# An antibody Fv against isomaltosyltransferase

The target is isomaltosyltransferase (ctsY) from Sporosarcina globispora, and the sequence used here may represent a single domain.

Target sequence: VEYEAEFGVQSGVSTNTNHAGYTGTGFVDGFETLGDNVAFDVSVKAAGTYTMKVRYSSGAGNGSRAIYVNNTKVTDLALPQTTSWDTWGTATFSVSLSTGLNTVKVSYDGTSSLGINFDNIAIV

Starting Fv: VH: QVQLQESGPGLVKPSETLSLTCTVSGFSITHYYVHWVRQAPGKGLEWLGVIWTSGRTDYNTPFTSRLTISVDTSKNQFSLKLSSVTAADTAVYYCAREWYGYAYGPFDYWGQGTLVTVSS VL: EIVLTQSPDFQSVTPKEKVTITCRASQSIGSNIHWYQQKPDQSPKLLIKRASQSISGIPSRFSGSGSGTDFTLTINSLEAEDAATYYCHQSYKWPLTFGQGTKLEIK

The site is a patch of loops and short stretches of strand. In the starting model, CDR-H3 lies across target His19, Asp29, Gly30, Glu32, Trp85, Tyr108 and Leu114. CDR-H1 and CDR-H2 meet the loop around target Ala60, while the light chain faces a polar edge that includes target Asn16 and Asn18.

Binder residues carry H: or L: for the heavy or light chain, and unprefixed residues belong to the target. Numbering is sequential along each chain and follows no antibody scheme. All structures and outcomes are computed, not measured.

## CDR-H3 and the neighboring light-chain loops

Trial 1 combines H:His31Ser, H:Ala103Ser, L:Lys93Asn and L:Trp94Arg. The predicted effect on binding is favorable. H:Ser103 keeps the alanine's backbone hydrogen bond to His19 and its packing against Trp85, while L:Arg94 brings a positive charge just within reach of Asp86, where tryptophan makes no lasting contact. H:31 still only grazes Leu114, L:93 stays clear of the target, and L:Arg50 loses its hydrogen bond to Ser14. No single change can be credited, and all four pass into the best design so far.

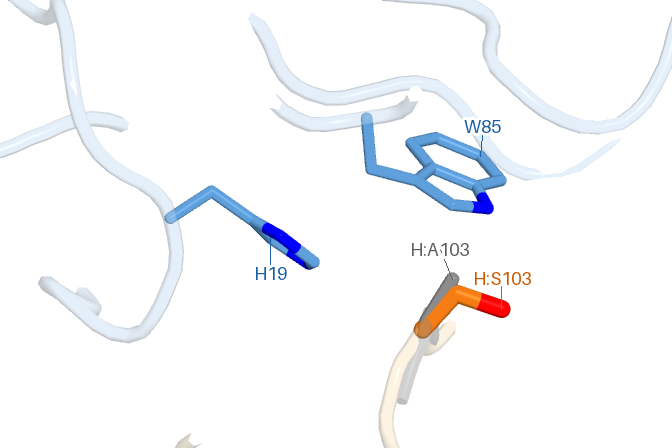
H:Ala103Ser beside His19 and Trp85, with the old side chain gray, the new one orange and target residues blue. Throughout, dashed lines are the polar contacts of just the one model drawn; a bond that most other predictions lack is treated as absent in the text.

Trial 2 makes H:Ser103Leu, L:Asn32Thr and L:Arg50Asn. Relative to the best design so far, these are expected to be highly detrimental to binding. The complex has no reliable predicted pose, so only the old contacts offer clues. Leucine may crowd the space between His19 and Trp85, threonine may miss the hydrogen bond from L:Asn32 to Asn16, and asparagine cannot reproduce the salt bridge from L:Arg50 to Asp29.

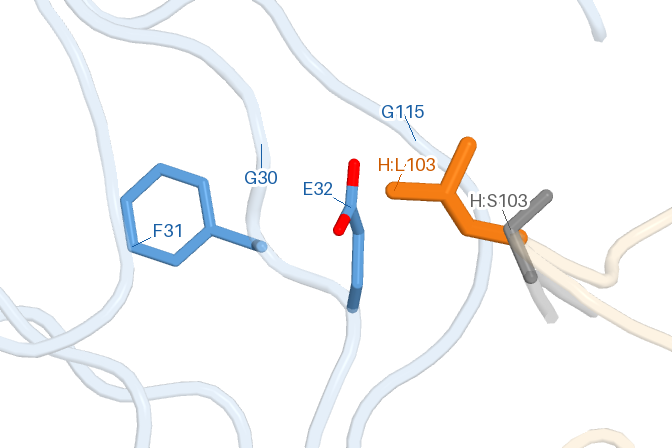
H:Ser103Leu with Gly30, Phe31, Glu32 and Gly115, the old binder overlaid on the new pose.

Trial 3 introduces H:Ser103Asp, L:Ile33Leu and L:Asn93Ser. The modelled interaction loses much of its strength against the best design so far, and the binder's placement becomes uncertain. Neither light-chain residue has a stable target contact beforehand. Suspicion therefore falls on aspartate, whose charge may be costly to bury against Trp85.

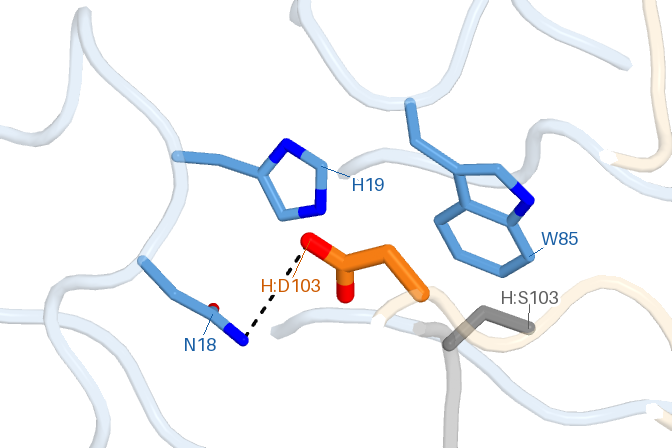
H:Ser103Asp with Asn18, His19 and Trp85.

Trial 4 joins L:Gly30Lys to L:Ile33Leu and L:Asn93Ser. Predicted affinity turns out far lower, again without a dependable pose. None of the replaced residues holds the target, so contacts do not explain the loss. CDR-L1 may need the backbone freedom of glycine.

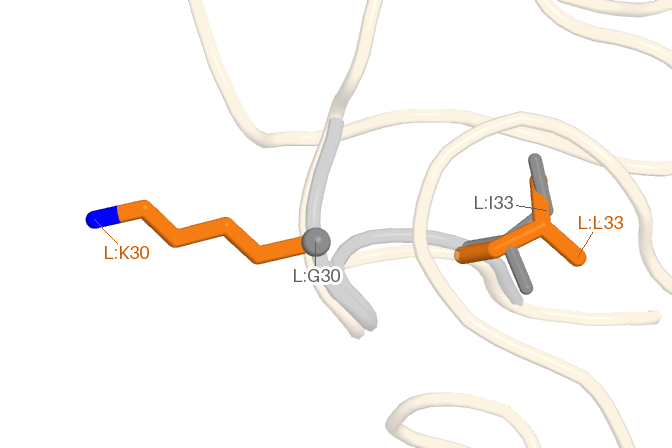
L:Gly30Lys and L:Ile33Leu, with the old binder overlaid on the new pose and no target residue near enough to draw.

## The base and tip of CDR-H3

Trial 5 pairs H:Val34Met and H:Glu98Gln with L:Ile33Leu and L:Asn93Ser. Set against the best design so far, the variant is a slightly stronger predicted binder, and all four changes are kept. These positions make no steady contact before or after, so the effect appears indirect. H:Tyr33 gains packing against Trp85, H:Thr53 against Leu114 and H:Ser103 against His19. In exchange, backbone hydrogen bonds from H:Ser103 to His19 and H:Tyr104 to Asn18 disappear, as does the packing of L:Asn32 against Asn18. Tolerance of the light-chain pair here points to H:Asp103 and L:Lys30 as the likely liabilities in trials 3 and 4.

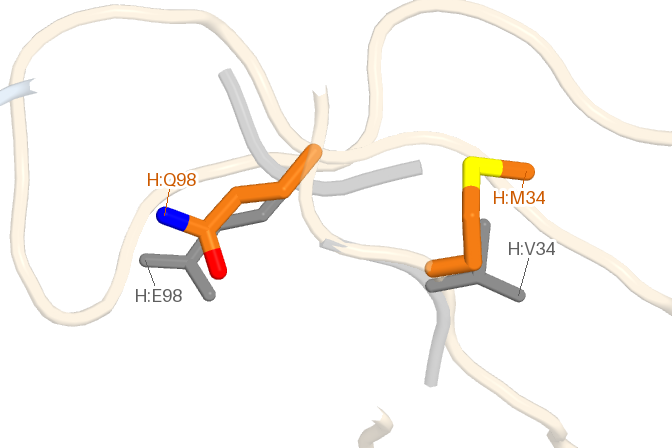
H:Val34Met and H:Glu98Gln, with no target residue near enough to draw.

Trial 6 makes H:Tyr102His alone. The computed effect on binding is severely detrimental. Tyrosine lies against Asp29, Gly30 and Glu32 and hydrogen-bonds to Glu32, whereas the histidine variant cannot be placed with confidence. The smaller ring probably cannot both cover this surface and reach the carboxylate.

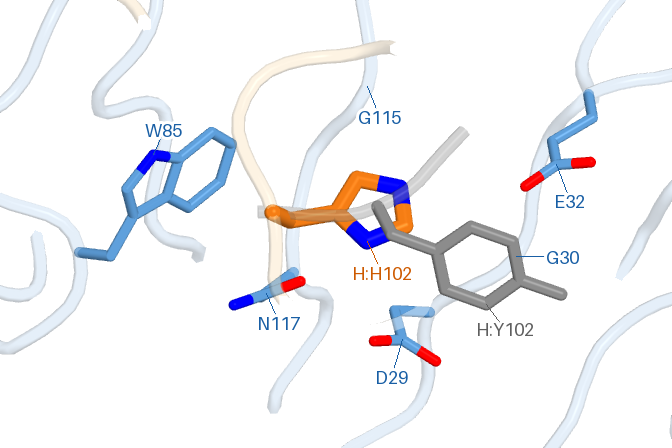
H:Tyr102His with Asp29, Gly30, Glu32 and neighboring target residues.

## The polar edge from Asn16 to His19

Trial 7 makes L:Asn32Asp and L:Ser93Arg. The pair is predicted to be about neutral for binding and is not retained. Aspartate preserves the hydrogen bond to Asn16, and arginine brushes Thr17 and Asn18, which serine does not. L:Tyr92 gains a hydrogen bond to Thr17. On the heavy chain, H:Thr53 trades its Leu114 packing for a backbone hydrogen bond with Ala60, and H:Tyr33 loses its packing against Trp85. These shifts may simply cancel.

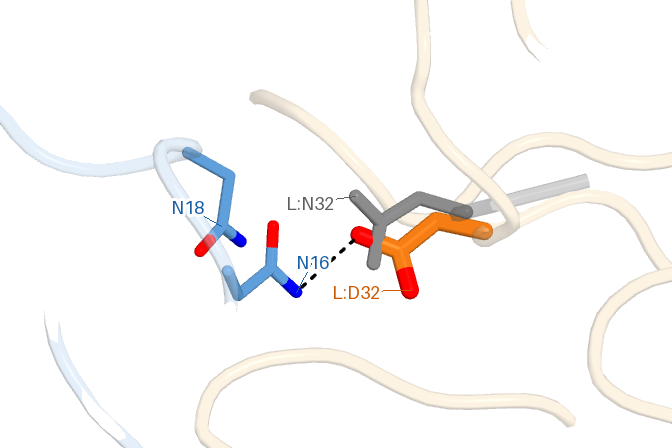
L:Asn32Asp beside Asn16 and Asn18.

Trial 8 combines L:Ser93Arg with the reversion H:Met34Val. The modelled interaction gains strength, and this becomes the best design so far. Arginine again reaches lightly to Thr17 and Asn18, H:Thr53 and H:Tyr33 shift as in trial 7, and H:34 remains out of contact. The similar contacts leave open whether restoring valine helps here or L:Asp32 offsets a benefit there.

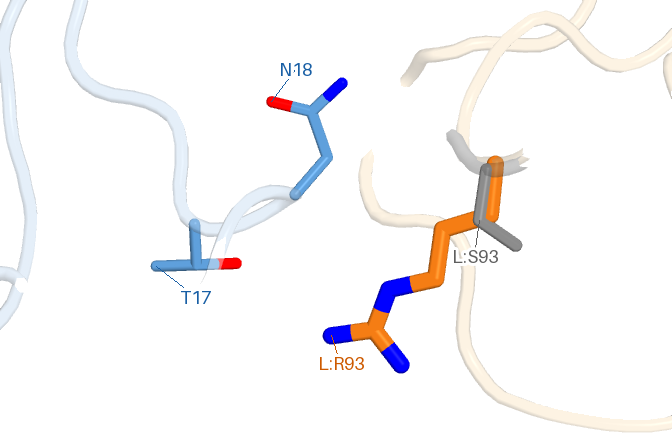
L:Ser93Arg beside Thr17 and Asn18.

Trial 9 introduces H:Gln98His and L:Arg93Ser. Computed affinity comes out lower. Neither residue at H:98 engages the target, and serine gives up the arginine's light touch. H:Ser103 and L:Ser91 gain hydrogen bonds to Asn18, but L:Tyr92 loses its own backbone bond there and its packing against Thr17. Arginine may help position the adjacent tyrosine, although the histidine could also contribute to the loss.

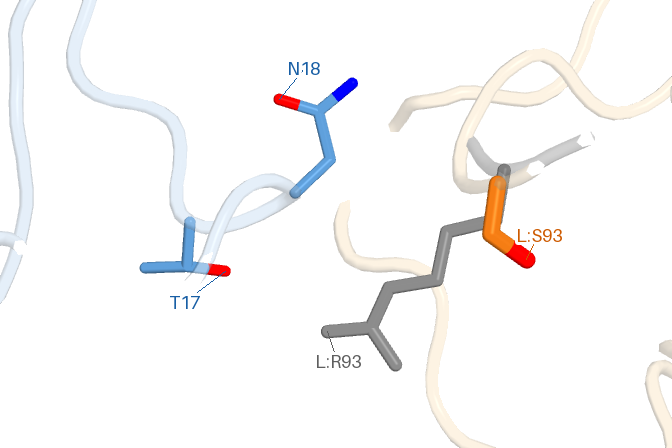
L:Arg93Ser beside Thr17 and Asn18.

Trial 10 makes H:Ser103Ala and L:Arg93Ser. The variant is predicted to be a far weaker binder than the best design so far. Alanine still rests against His19 and Trp85 but lacks the serine's hydrogen bond to His19, and H:Tyr104 no longer packs there. L:93 loses contact, and L:Tyr92 releases Thr17. The larger loss than in trial 9 suggests that the hydroxyl at H:103 matters in this setting.

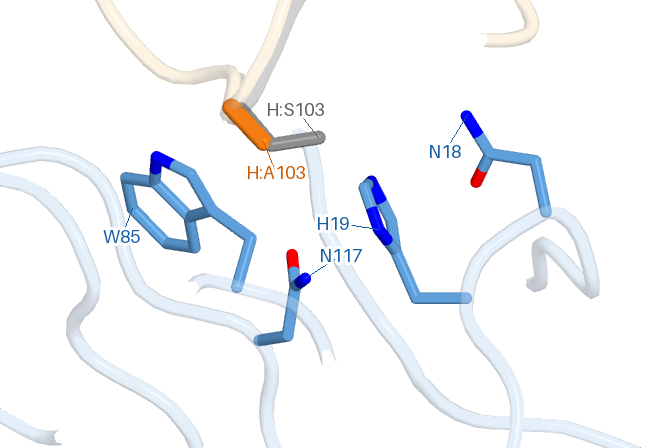
H:Ser103Ala with Asn18, His19, Trp85 and Asn117.

Trial 11 pairs L:Asn32His with L:Arg93Ser. The predicted effect on binding is probably detrimental. Histidine maintains the hydrogen bond to Asn16, but L:93 again loses contact, and L:Tyr92 loses its packing and hydrogen bond with Thr17. This recurring pattern supports an indirect role for L:Arg93.

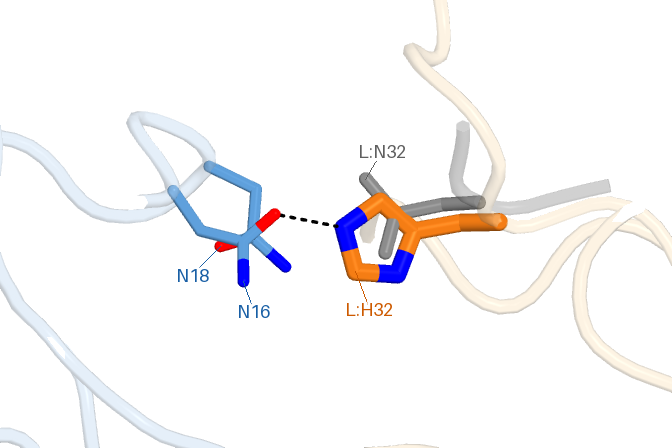
L:Asn32His beside Asn16 and Asn18.

## CDR-H2 and the light-chain rim

Trial 12 makes H:Arg56Met and L:Arg50Lys. Together they are expected to be slightly beneficial for binding, and both are carried forward. Methionine gives up a hydrogen bond to the Gly59 backbone and packing against Ser84, and merely skims Gln81 and Thr83. Lysine keeps faint contact with Ser14 and Asn16 and also approaches Asp29, whose charge complements its own. The contacts do not readily explain the gain.

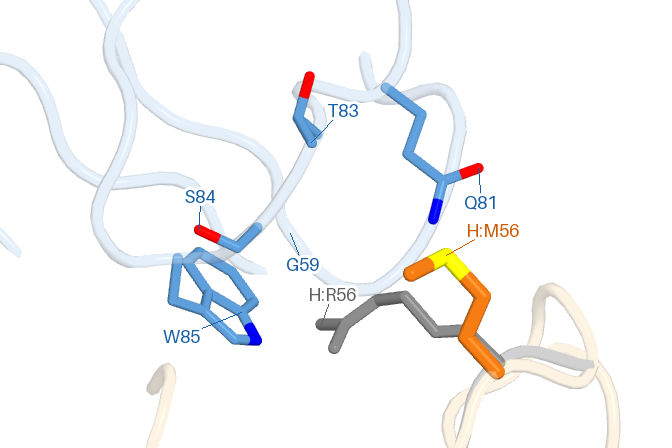
H:Arg56Met with Gly59, Gln81, Thr83, Ser84 and Trp85.

Trial 13 combines H:Trp52Tyr, L:Asn32Leu and L:Tyr92Asn. The computed interaction weakens greatly, leaving no trustworthy pose. The changes shrink the ring lying against Ala60 and Trp85, remove the amide bonded to Asn16, and take the aromatic surface away from Thr17 and Asn18. Any of these could be responsible.

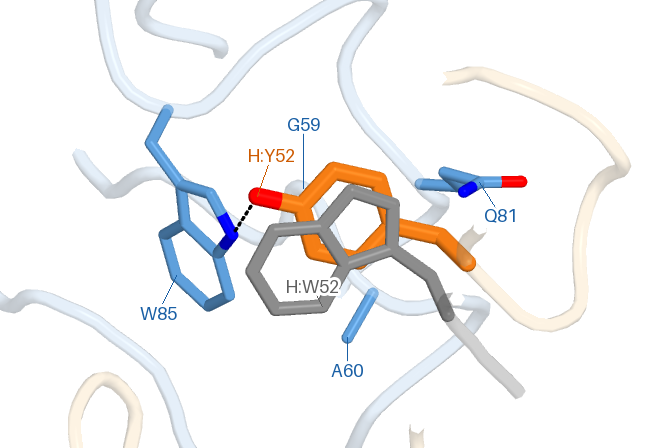
H:Trp52Tyr with Gly59, Ala60, Gln81 and Trp85.

Trial 14 introduces H:Met56Gln and L:Lys50Arg. Predicted affinity is essentially unchanged, so the best design so far stands. In place of glancing contacts, glutamine hydrogen-bonds to Gln81 and the Thr83 backbone, and arginine to Ser14. Such bonds may bring little net gain because they replace bonds to water.

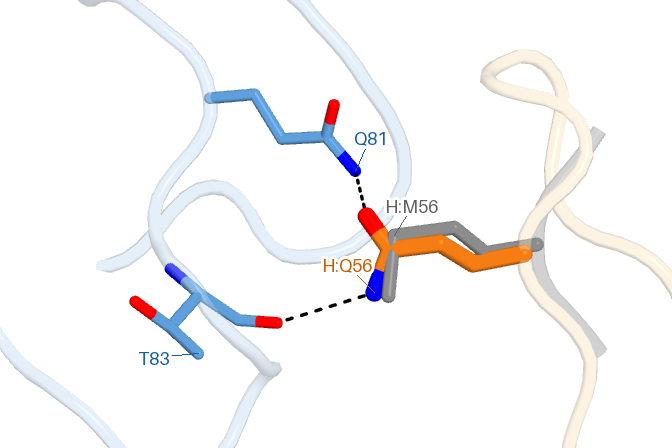
H:Met56Gln beside Gln81 and Thr83.

Trial 15 makes L:Arg94His alone. Against the best design so far, the variant is a far weaker binder in the prediction, with no well-defined pose. L:Arg94 by now forms a salt bridge with Asp86. Histidine, shorter and mostly uncharged at neutral pH, probably cannot sustain it.

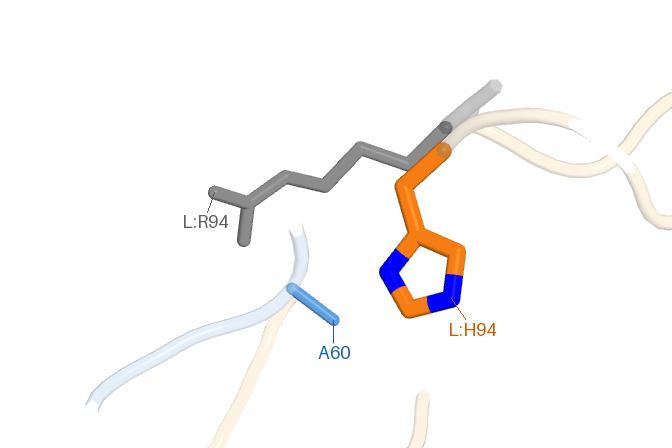
L:Arg94His with Ala60, the old binder overlaid on the new pose.

## The whole interface

The best design overall comes from trial 12 and is predicted to bind far better than the start, with a confidently modelled interface. It carries H:His31Ser, H:Arg56Met, H:Glu98Gln, H:Ala103Ser, L:Ile33Leu, L:Arg50Lys, L:Lys93Arg and L:Trp94Arg.

Final Fv: VH: QVQLQESGPGLVKPSETLSLTCTVSGFSITSYYVHWVRQAPGKGLEWLGVIWTSGMTDYNTPFTSRLTISVDTSKNQFSLKLSSVTAADTAVYYCARQWYGYSYGPFDYWGQGTLVTVSS VL: EIVLTQSPDFQSVTPKEKVTITCRASQSIGSNLHWYQQKPDQSPKLLIKKASQSISGIPSRFSGSGSGTDFTLTINSLEAEDAATYYCHQSYRRPLTFGQGTKLEIK

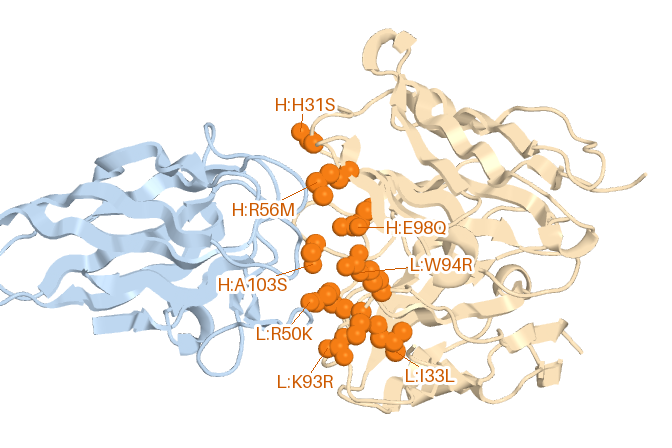
The final complex, with the target pale blue, the binder pale orange and side chains that differ from the start as orange spheres.

The predictions favor an aromatic CDR-H3 gathered around Glu32. H:Trp99 and H:Tyr102 hydrogen-bond to that carboxylate, framework L:Lys49 pairs with its charge, and H:Tyr100 covers it along with Tyr108 and Leu114. Nearby, H:103 suits a small, uncharged hydrogen-bonding residue between His19 and Trp85.

On one flank, H:Tyr33 and H:Trp52 lie against Ala60 while H:Thr53 and H:Ser54 bond to its backbone. In the light chain, the predictions favor a polar L:32 for Asn16, tyrosine at L:92 with arginine beside it for Thr17 and Asn18, and a long cation at L:94 for Asp86. H:56 and L:50 allow some variation, and added hydrogen bonds there bring no clear predicted gain.

The clearest changes to avoid, each tested alone, are histidine in place of H:Tyr102 or L:Arg94. Combined changes also argue, less directly, against bulk, negative charge or loss of the hydroxyl at H:103, lysine at L:30, and smaller side chains at H:52 and L:92.